# Nanobody substitutions against an Undibacterium GIY-YIG nuclease family protein

The target is a GIY-YIG nuclease family protein from Undibacterium, possibly a single domain of it.

Target sequence: MDRLRKSQLKFAYKMALPPHGLYVIRNLATGACYVDISTNTTSMLNRHRFELVRGNHRCKAMQQDWKQYGDAGFVMEVLQPLEERAEPDFDYAAALAEMLKQWRENNPALVEKLYNS

Starting nanobody, numbered sequentially along the chain: QVQLQESGGGLVQAGGSLRLSCAASGSITSKSSYTWYRQAPGKQREWVATMTVAGRLLYASSVEGRFTLSRDNAKNTVYLQMNSLKPEDTAVYYCNLWNVYNEYWGQGTQVTVSS

All structures and binding effects described here are predicted by computation, and none has been measured.

## Step 1: p.Glu103Arg

With p.Glu103Arg in CDR3, the nanobody underperforms the starting design in silico. The substitution reverses a charge, but neither version docks reliably, so contacts cannot explain the loss. The start remains the running best.

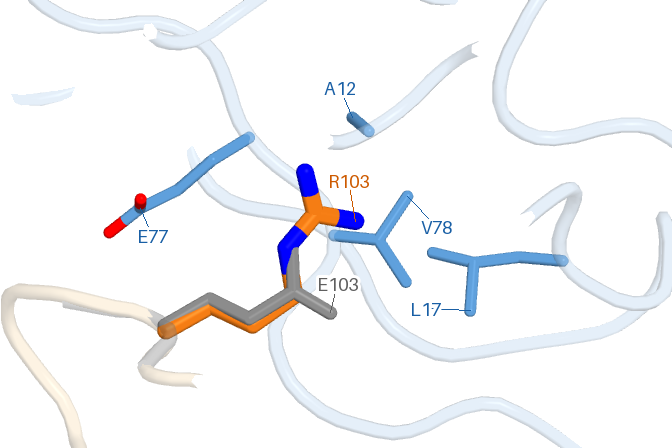
Close-up of p.Glu103Arg near target Ala12, Leu17, Glu77 and Val78, with the old binder overlaid on the new pose (old side chain gray, new orange, target residues blue). Each close-up shows one of several predicted models, with close polar atoms joined by dashes; some don't hold up in repeat predictions, and the text doesn't count them.

## Step 2: p.Val53Arg

The CDR2 substitution p.Val53Arg leaves predicted binding essentially unchanged. Trading a small hydrophobic side chain for a long cationic one does not settle the pose, and Val53 stays.

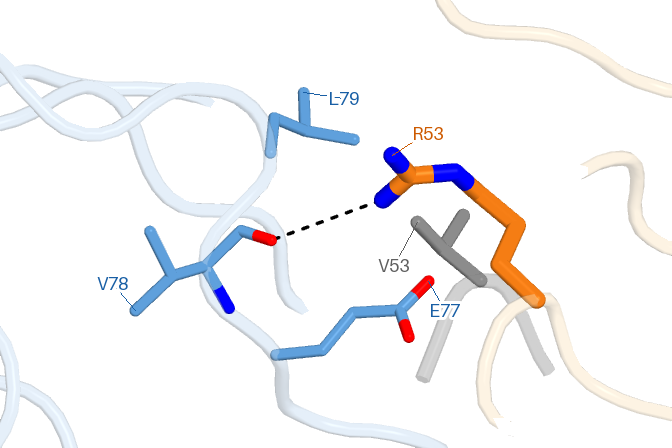
Position 53 in p.Val53Arg, with target Glu77, Val78 and Leu79.

## Step 3: p.Ser33Glu

Predicted affinity is lower with p.Ser33Glu in CDR1. Glutamate adds length and negative charge, but the placement is still too uncertain to suggest a cause. Serine is retained.

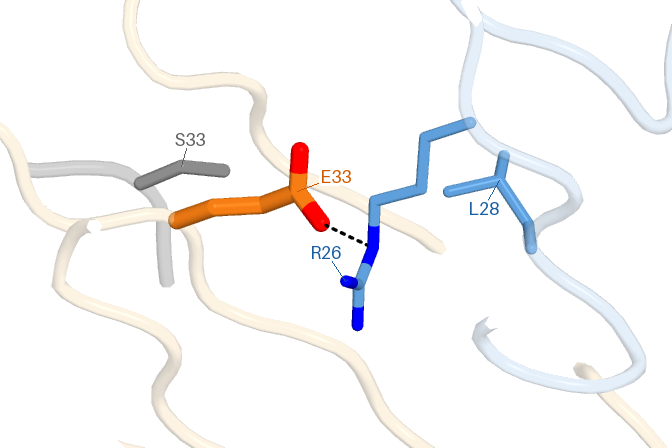
The p.Ser33Glu site beside target Arg26 and Leu28.

## Step 4: p.Thr50Arg

In CDR2, p.Thr50Arg reduces predicted binding. Arginine needs much more room than threonine, though without a dependable pose a clash is only a guess. The running best is still the start.

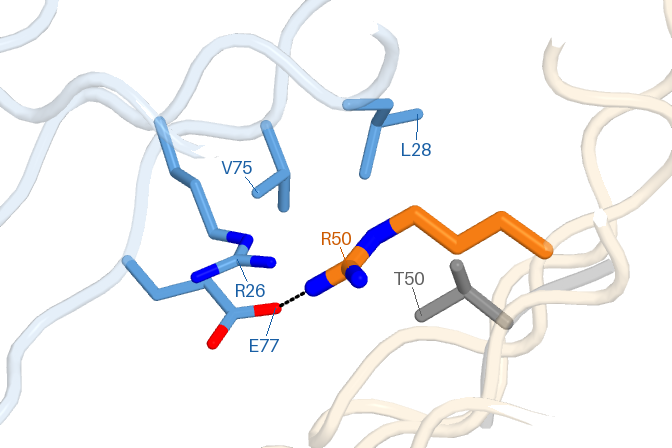
Close-up of p.Thr50Arg with target Arg26, Leu28, Val75 and Glu77.

## Step 5: p.Thr35Arg and p.Asn96Ser

Combining p.Thr35Arg in CDR1 with p.Asn96Ser in CDR3 gives a design that underperforms in silico. Docking remains unresolved, and the effect of adding a charge cannot be separated from that of shortening a polar side chain. Both are dropped.

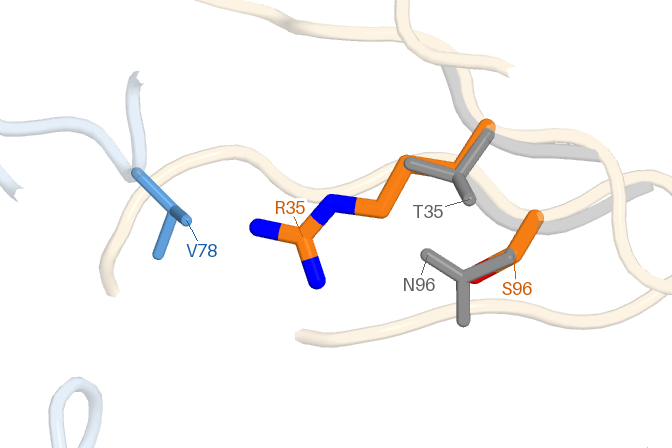
The p.Thr35Arg and p.Asn96Ser pair with target Val78, the old binder superimposed on the new pose.

## Step 6: p.Asn102Gly

With p.Asn102Gly in CDR3, predicted binding is greatly improved. The nanobody now adopts a credible pose, in which Gly102 brushes Asn107 in a target loop. So light a contact hardly explains the gain. More plausibly, glycine's small size and backbone freedom let CDR3 settle against the target. This design becomes the running best.

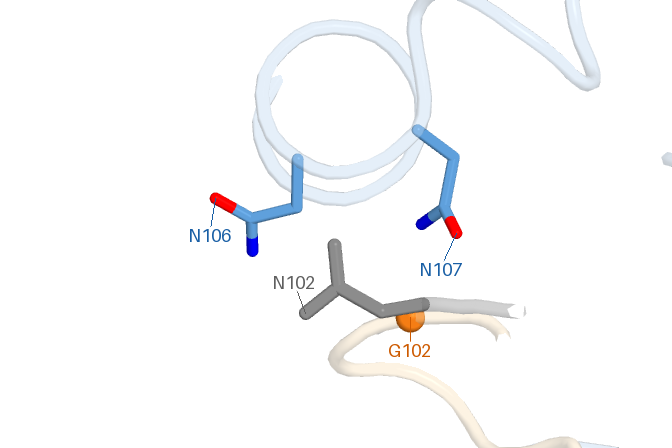
The p.Asn102Gly site next to target Asn106 and Asn107.

## Step 7: p.Thr52Lys

The modelled interface deteriorates with p.Thr52Lys in CDR2. Thr52 rests against Val75 on a target strand, and lysine keeps that contact while also reaching target Glu77. Although the charges are complementary, no salt bridge appears. A short, branched side chain may suit this spot better than a flexible one that is costly to immobilize. Thr52 stays.

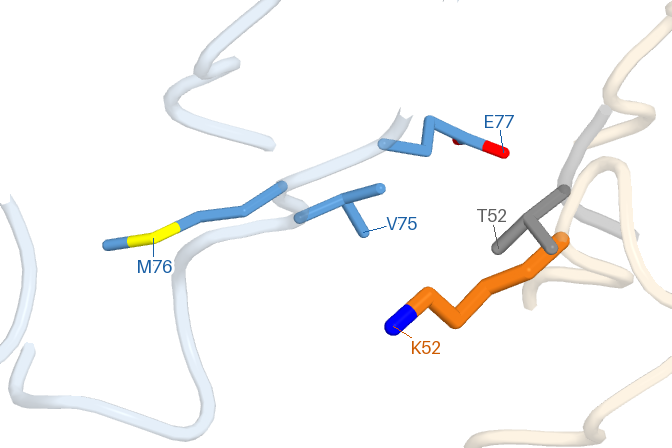
Close-up of p.Thr52Lys with target Val75, Met76 and Glu77.

## Step 8: p.Leu58Ile

Predicted affinity is about the same after p.Leu58Ile in CDR2. Leucine grazes target Leu28 and Val75, while isoleucine grazes only Val75. These peripheral contacts seem to contribute little, and the running best keeps leucine.

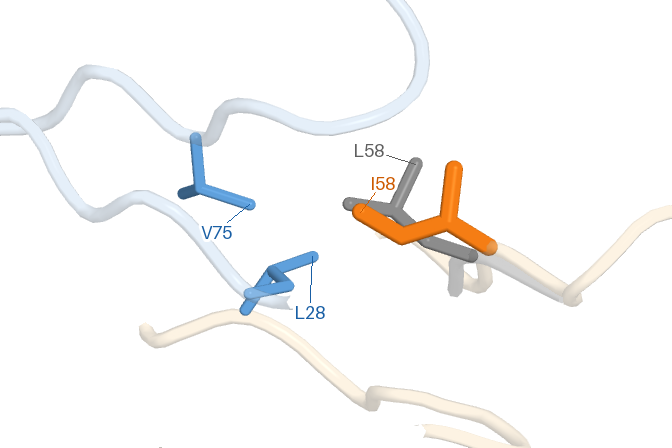
Position 58 in p.Leu58Ile, with target Leu28 and Val75.

## Step 9: p.Trp98Phe

The design carrying p.Trp98Phe in CDR3 outperforms the running best in silico. Both rings lie against target Val24, Arg26, Cys33 and Leu79 on the strands and Leu110 on a helix. This largely hydrophobic patch suits an aromatic ring, as can the flat charged group of Arg26. The partners are identical, so they do not explain the gain, but the smaller ring may fit more comfortably. Phe98 is carried forward.

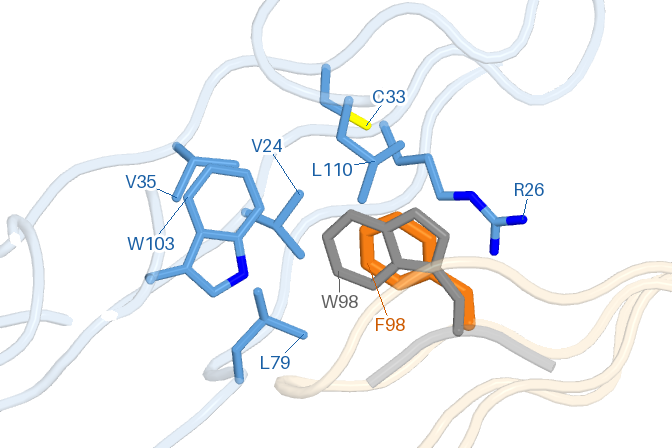
The p.Trp98Phe site among target Val24, Arg26, Cys33, Val35, Leu79, Trp103 and Leu110.

## Step 10: p.Phe98Glu

At the same CDR3 position, p.Phe98Glu sharply reduces predicted binding. The ring's contacts give way to a complex with no reliable orientation. Glutamate could in principle pair with target Arg26, but burying a charge among valine and leucine side chains is probably too costly. Phe98 remains.

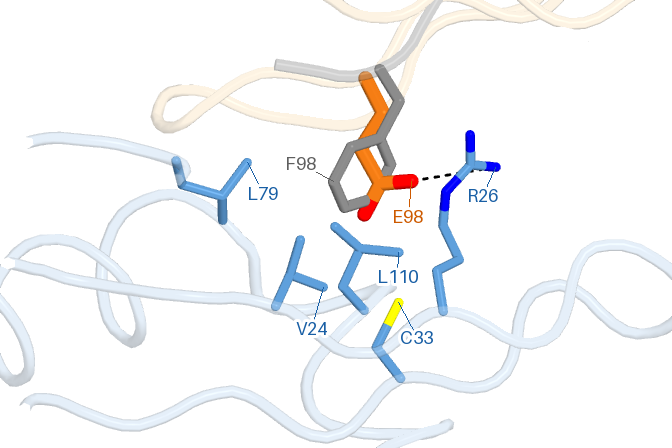
Close-up of p.Phe98Glu with target Val24, Arg26, Cys33, Leu79 and Leu110.

## Step 11: p.Ser33Trp and p.Glu103Gln

Together, p.Ser33Trp in CDR1 and p.Glu103Gln in CDR3 make predicted affinity much lower. Ser33 only skims target Arg26 and Glu77, whereas tryptophan presses against these, Val24 and Val75, and hydrogen-bonds to Glu77. Gln103 stays against target Leu110, but exchanges the salt bridge with Lys113 for a hydrogen bond to Arg26. In the binder's CDR2, Thr52 gains a hydrogen bond to target Glu77, while Val53 loses its packing there.

More contact does not guarantee a better design. Crowding by tryptophan, the lost charge pair or both could be responsible, and neither substitution is kept.

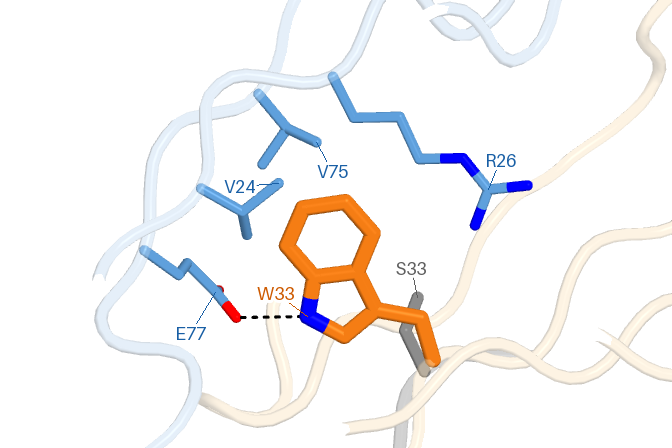
The p.Ser33Trp site with target Val24, Arg26, Val75 and Glu77.

## Step 12: p.Glu103Trp

Introducing p.Glu103Trp in CDR3 reduces predicted binding. Tryptophan still meets target Leu110 and adds Gly31, but cannot form the salt bridge to Lys113 on the helix. Every replacement tried here removes the negative charge and appears in a poorer design, which suggests that the charge matters. Glu103 stays.

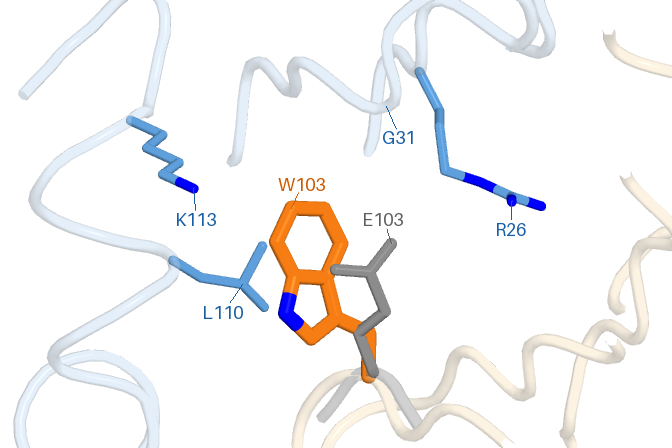
Close-up of p.Glu103Trp with target Arg26, Gly31, Leu110 and Lys113.

## Step 13: p.Val53Leu and p.Leu58Asn

The modelled interface improves with p.Val53Leu and p.Leu58Asn, both in CDR2. Leu53 preserves valine's packing and backbone hydrogen bond with target Glu77, and extends to Leu79. Asn58 remains peripheral, lightly meeting target Ala72, Phe74 and Val75 but no longer Leu28. In CDR3, Val100 gains contact with target Leu79, while Glu103 leaves Leu110.

Better hydrophobic cover of Leu79 is a plausible cause, though neither substitution is tested alone. Both enter the running best.

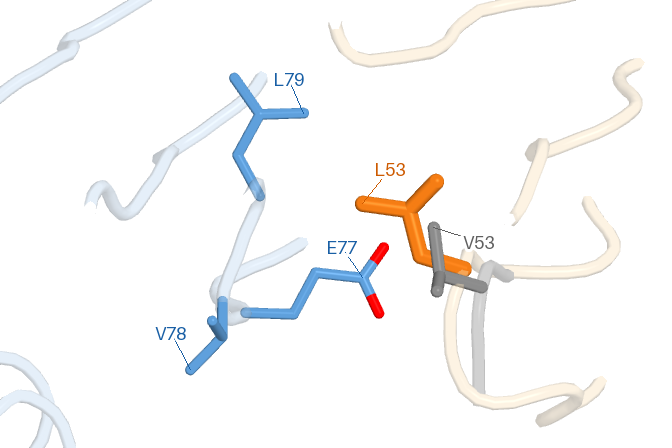
The p.Val53Leu site alongside target Glu77, Val78 and Leu79.

## Step 14: p.Phe98Ser

With p.Phe98Ser in CDR3, the nanobody underperforms by a wide margin in silico. Phe98 now lies against target Val24, Arg26, Leu79 and Leu110, whereas serine makes no persistent contact. Binder Val100 also loses its backbone hydrogen bond to target Trp103, and binder Glu103 its salt bridge to Lys113. The ring seems to position the rest of the loop, and it is retained.

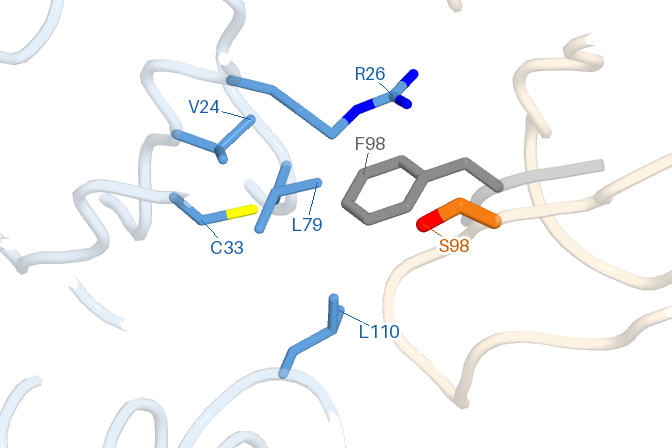
Close-up of p.Phe98Ser with target Val24, Arg26, Cys33, Leu79 and Leu110.

## Step 15: p.Phe98Met

Predicted affinity is far lower with p.Phe98Met in CDR3. Of the ring's partners, methionine keeps only target Arg26. That arginine gains a hydrogen bond with binder Asn96 and a salt bridge with binder Glu103, but loses its hydrogen bond to Ser33. Glu103 also returns to target Leu110, while Val100 loses its packing with Leu79 and its backbone bond to target Trp103. A flexible hydrophobic chain apparently cannot brace the loop as a ring does, so Phe98 stays.

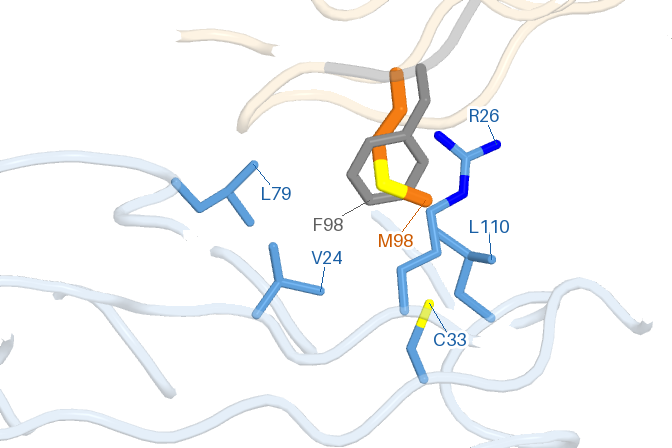
Position 98 in p.Phe98Met, with target Val24, Arg26, Cys33, Leu79 and Leu110.

## Step 16: p.Phe98Leu

The CDR3 substitution p.Phe98Leu makes the modelled interface deteriorate severely. Leucine likewise touches only target Arg26, and binder Val100 again parts from target Leu79 and Trp103. Binder Asn96 hydrogen-bonds to Arg26 and Glu103 regains Leu110, but framework Arg45 comes close to target Lys113, a potentially repulsive pairing. Hydrophobicity alone seems insufficient without a broad, flat ring. The running best is unchanged.

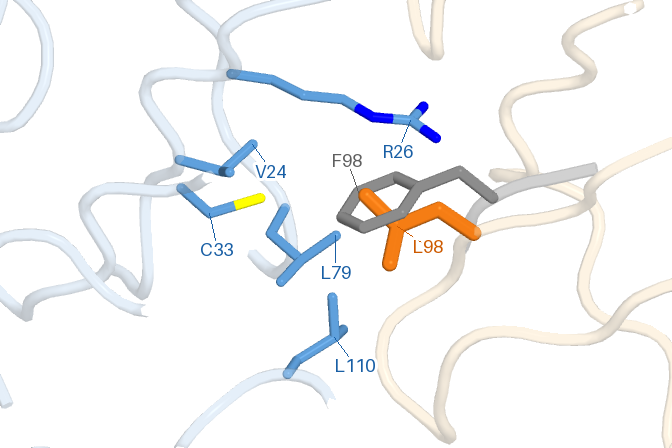
The p.Phe98Leu site among target Val24, Arg26, Cys33, Leu79 and Leu110.

## The best design

The design from step 13 is the best overall, carrying p.Val53Leu, p.Leu58Asn, p.Trp98Phe and p.Asn102Gly. It far outperforms the start in silico, and its interface is predicted with confidence.

Final sequence: QVQLQESGGGLVQAGGSLRLSCAASGSITSKSSYTWYRQAPGKQREWVATMTLAGRLNYASSVEGRFTLSRDNAKNTVYLQMNSLKPEDTAVYYCNLFNVYGEYWGQGTQVTVSS

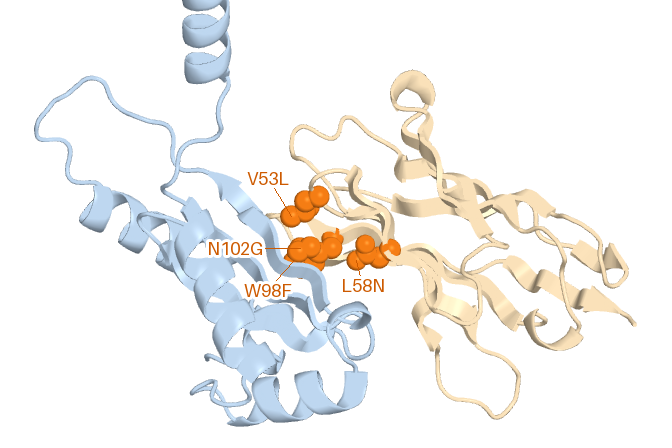
The whole final complex, with the target pale blue, the binder pale orange and side chains that differ from the start as orange spheres.

## What this target wants from a binder

The predictions favor an aromatic anchor at binder position 98, preferably phenylalanine, against target Val24, Arg26, Leu79 and Leu110. Further along CDR3, they favor glycine at 102, whose backbone hydrogen-bonds to target Asn107, and glutamate at 103, paired with Lys113. Val100, never varied, contacts target Leu79 and Gln80 and makes backbone hydrogen bonds to target Trp103 and Asn107.

In CDR2, the models favor compact Thr52 against target Val75, and Leu53 reaching Leu79 in combination with Asn58 at the periphery. The backbone at 53 and 54 hydrogen-bonds to target Glu77. Binder Thr50 and framework Trp47 meet target Leu28, whose backbone accepts or donates a hydrogen bond with framework Tyr37, while small, polar Ser33 hydrogen-bonds to target Arg26.

The predictions argue most strongly against non-aromatic residues at 98. They also disfavor removing the negative charge at 103, placing long cationic side chains at 50 or 52 and, less certainly, enlarging Ser33.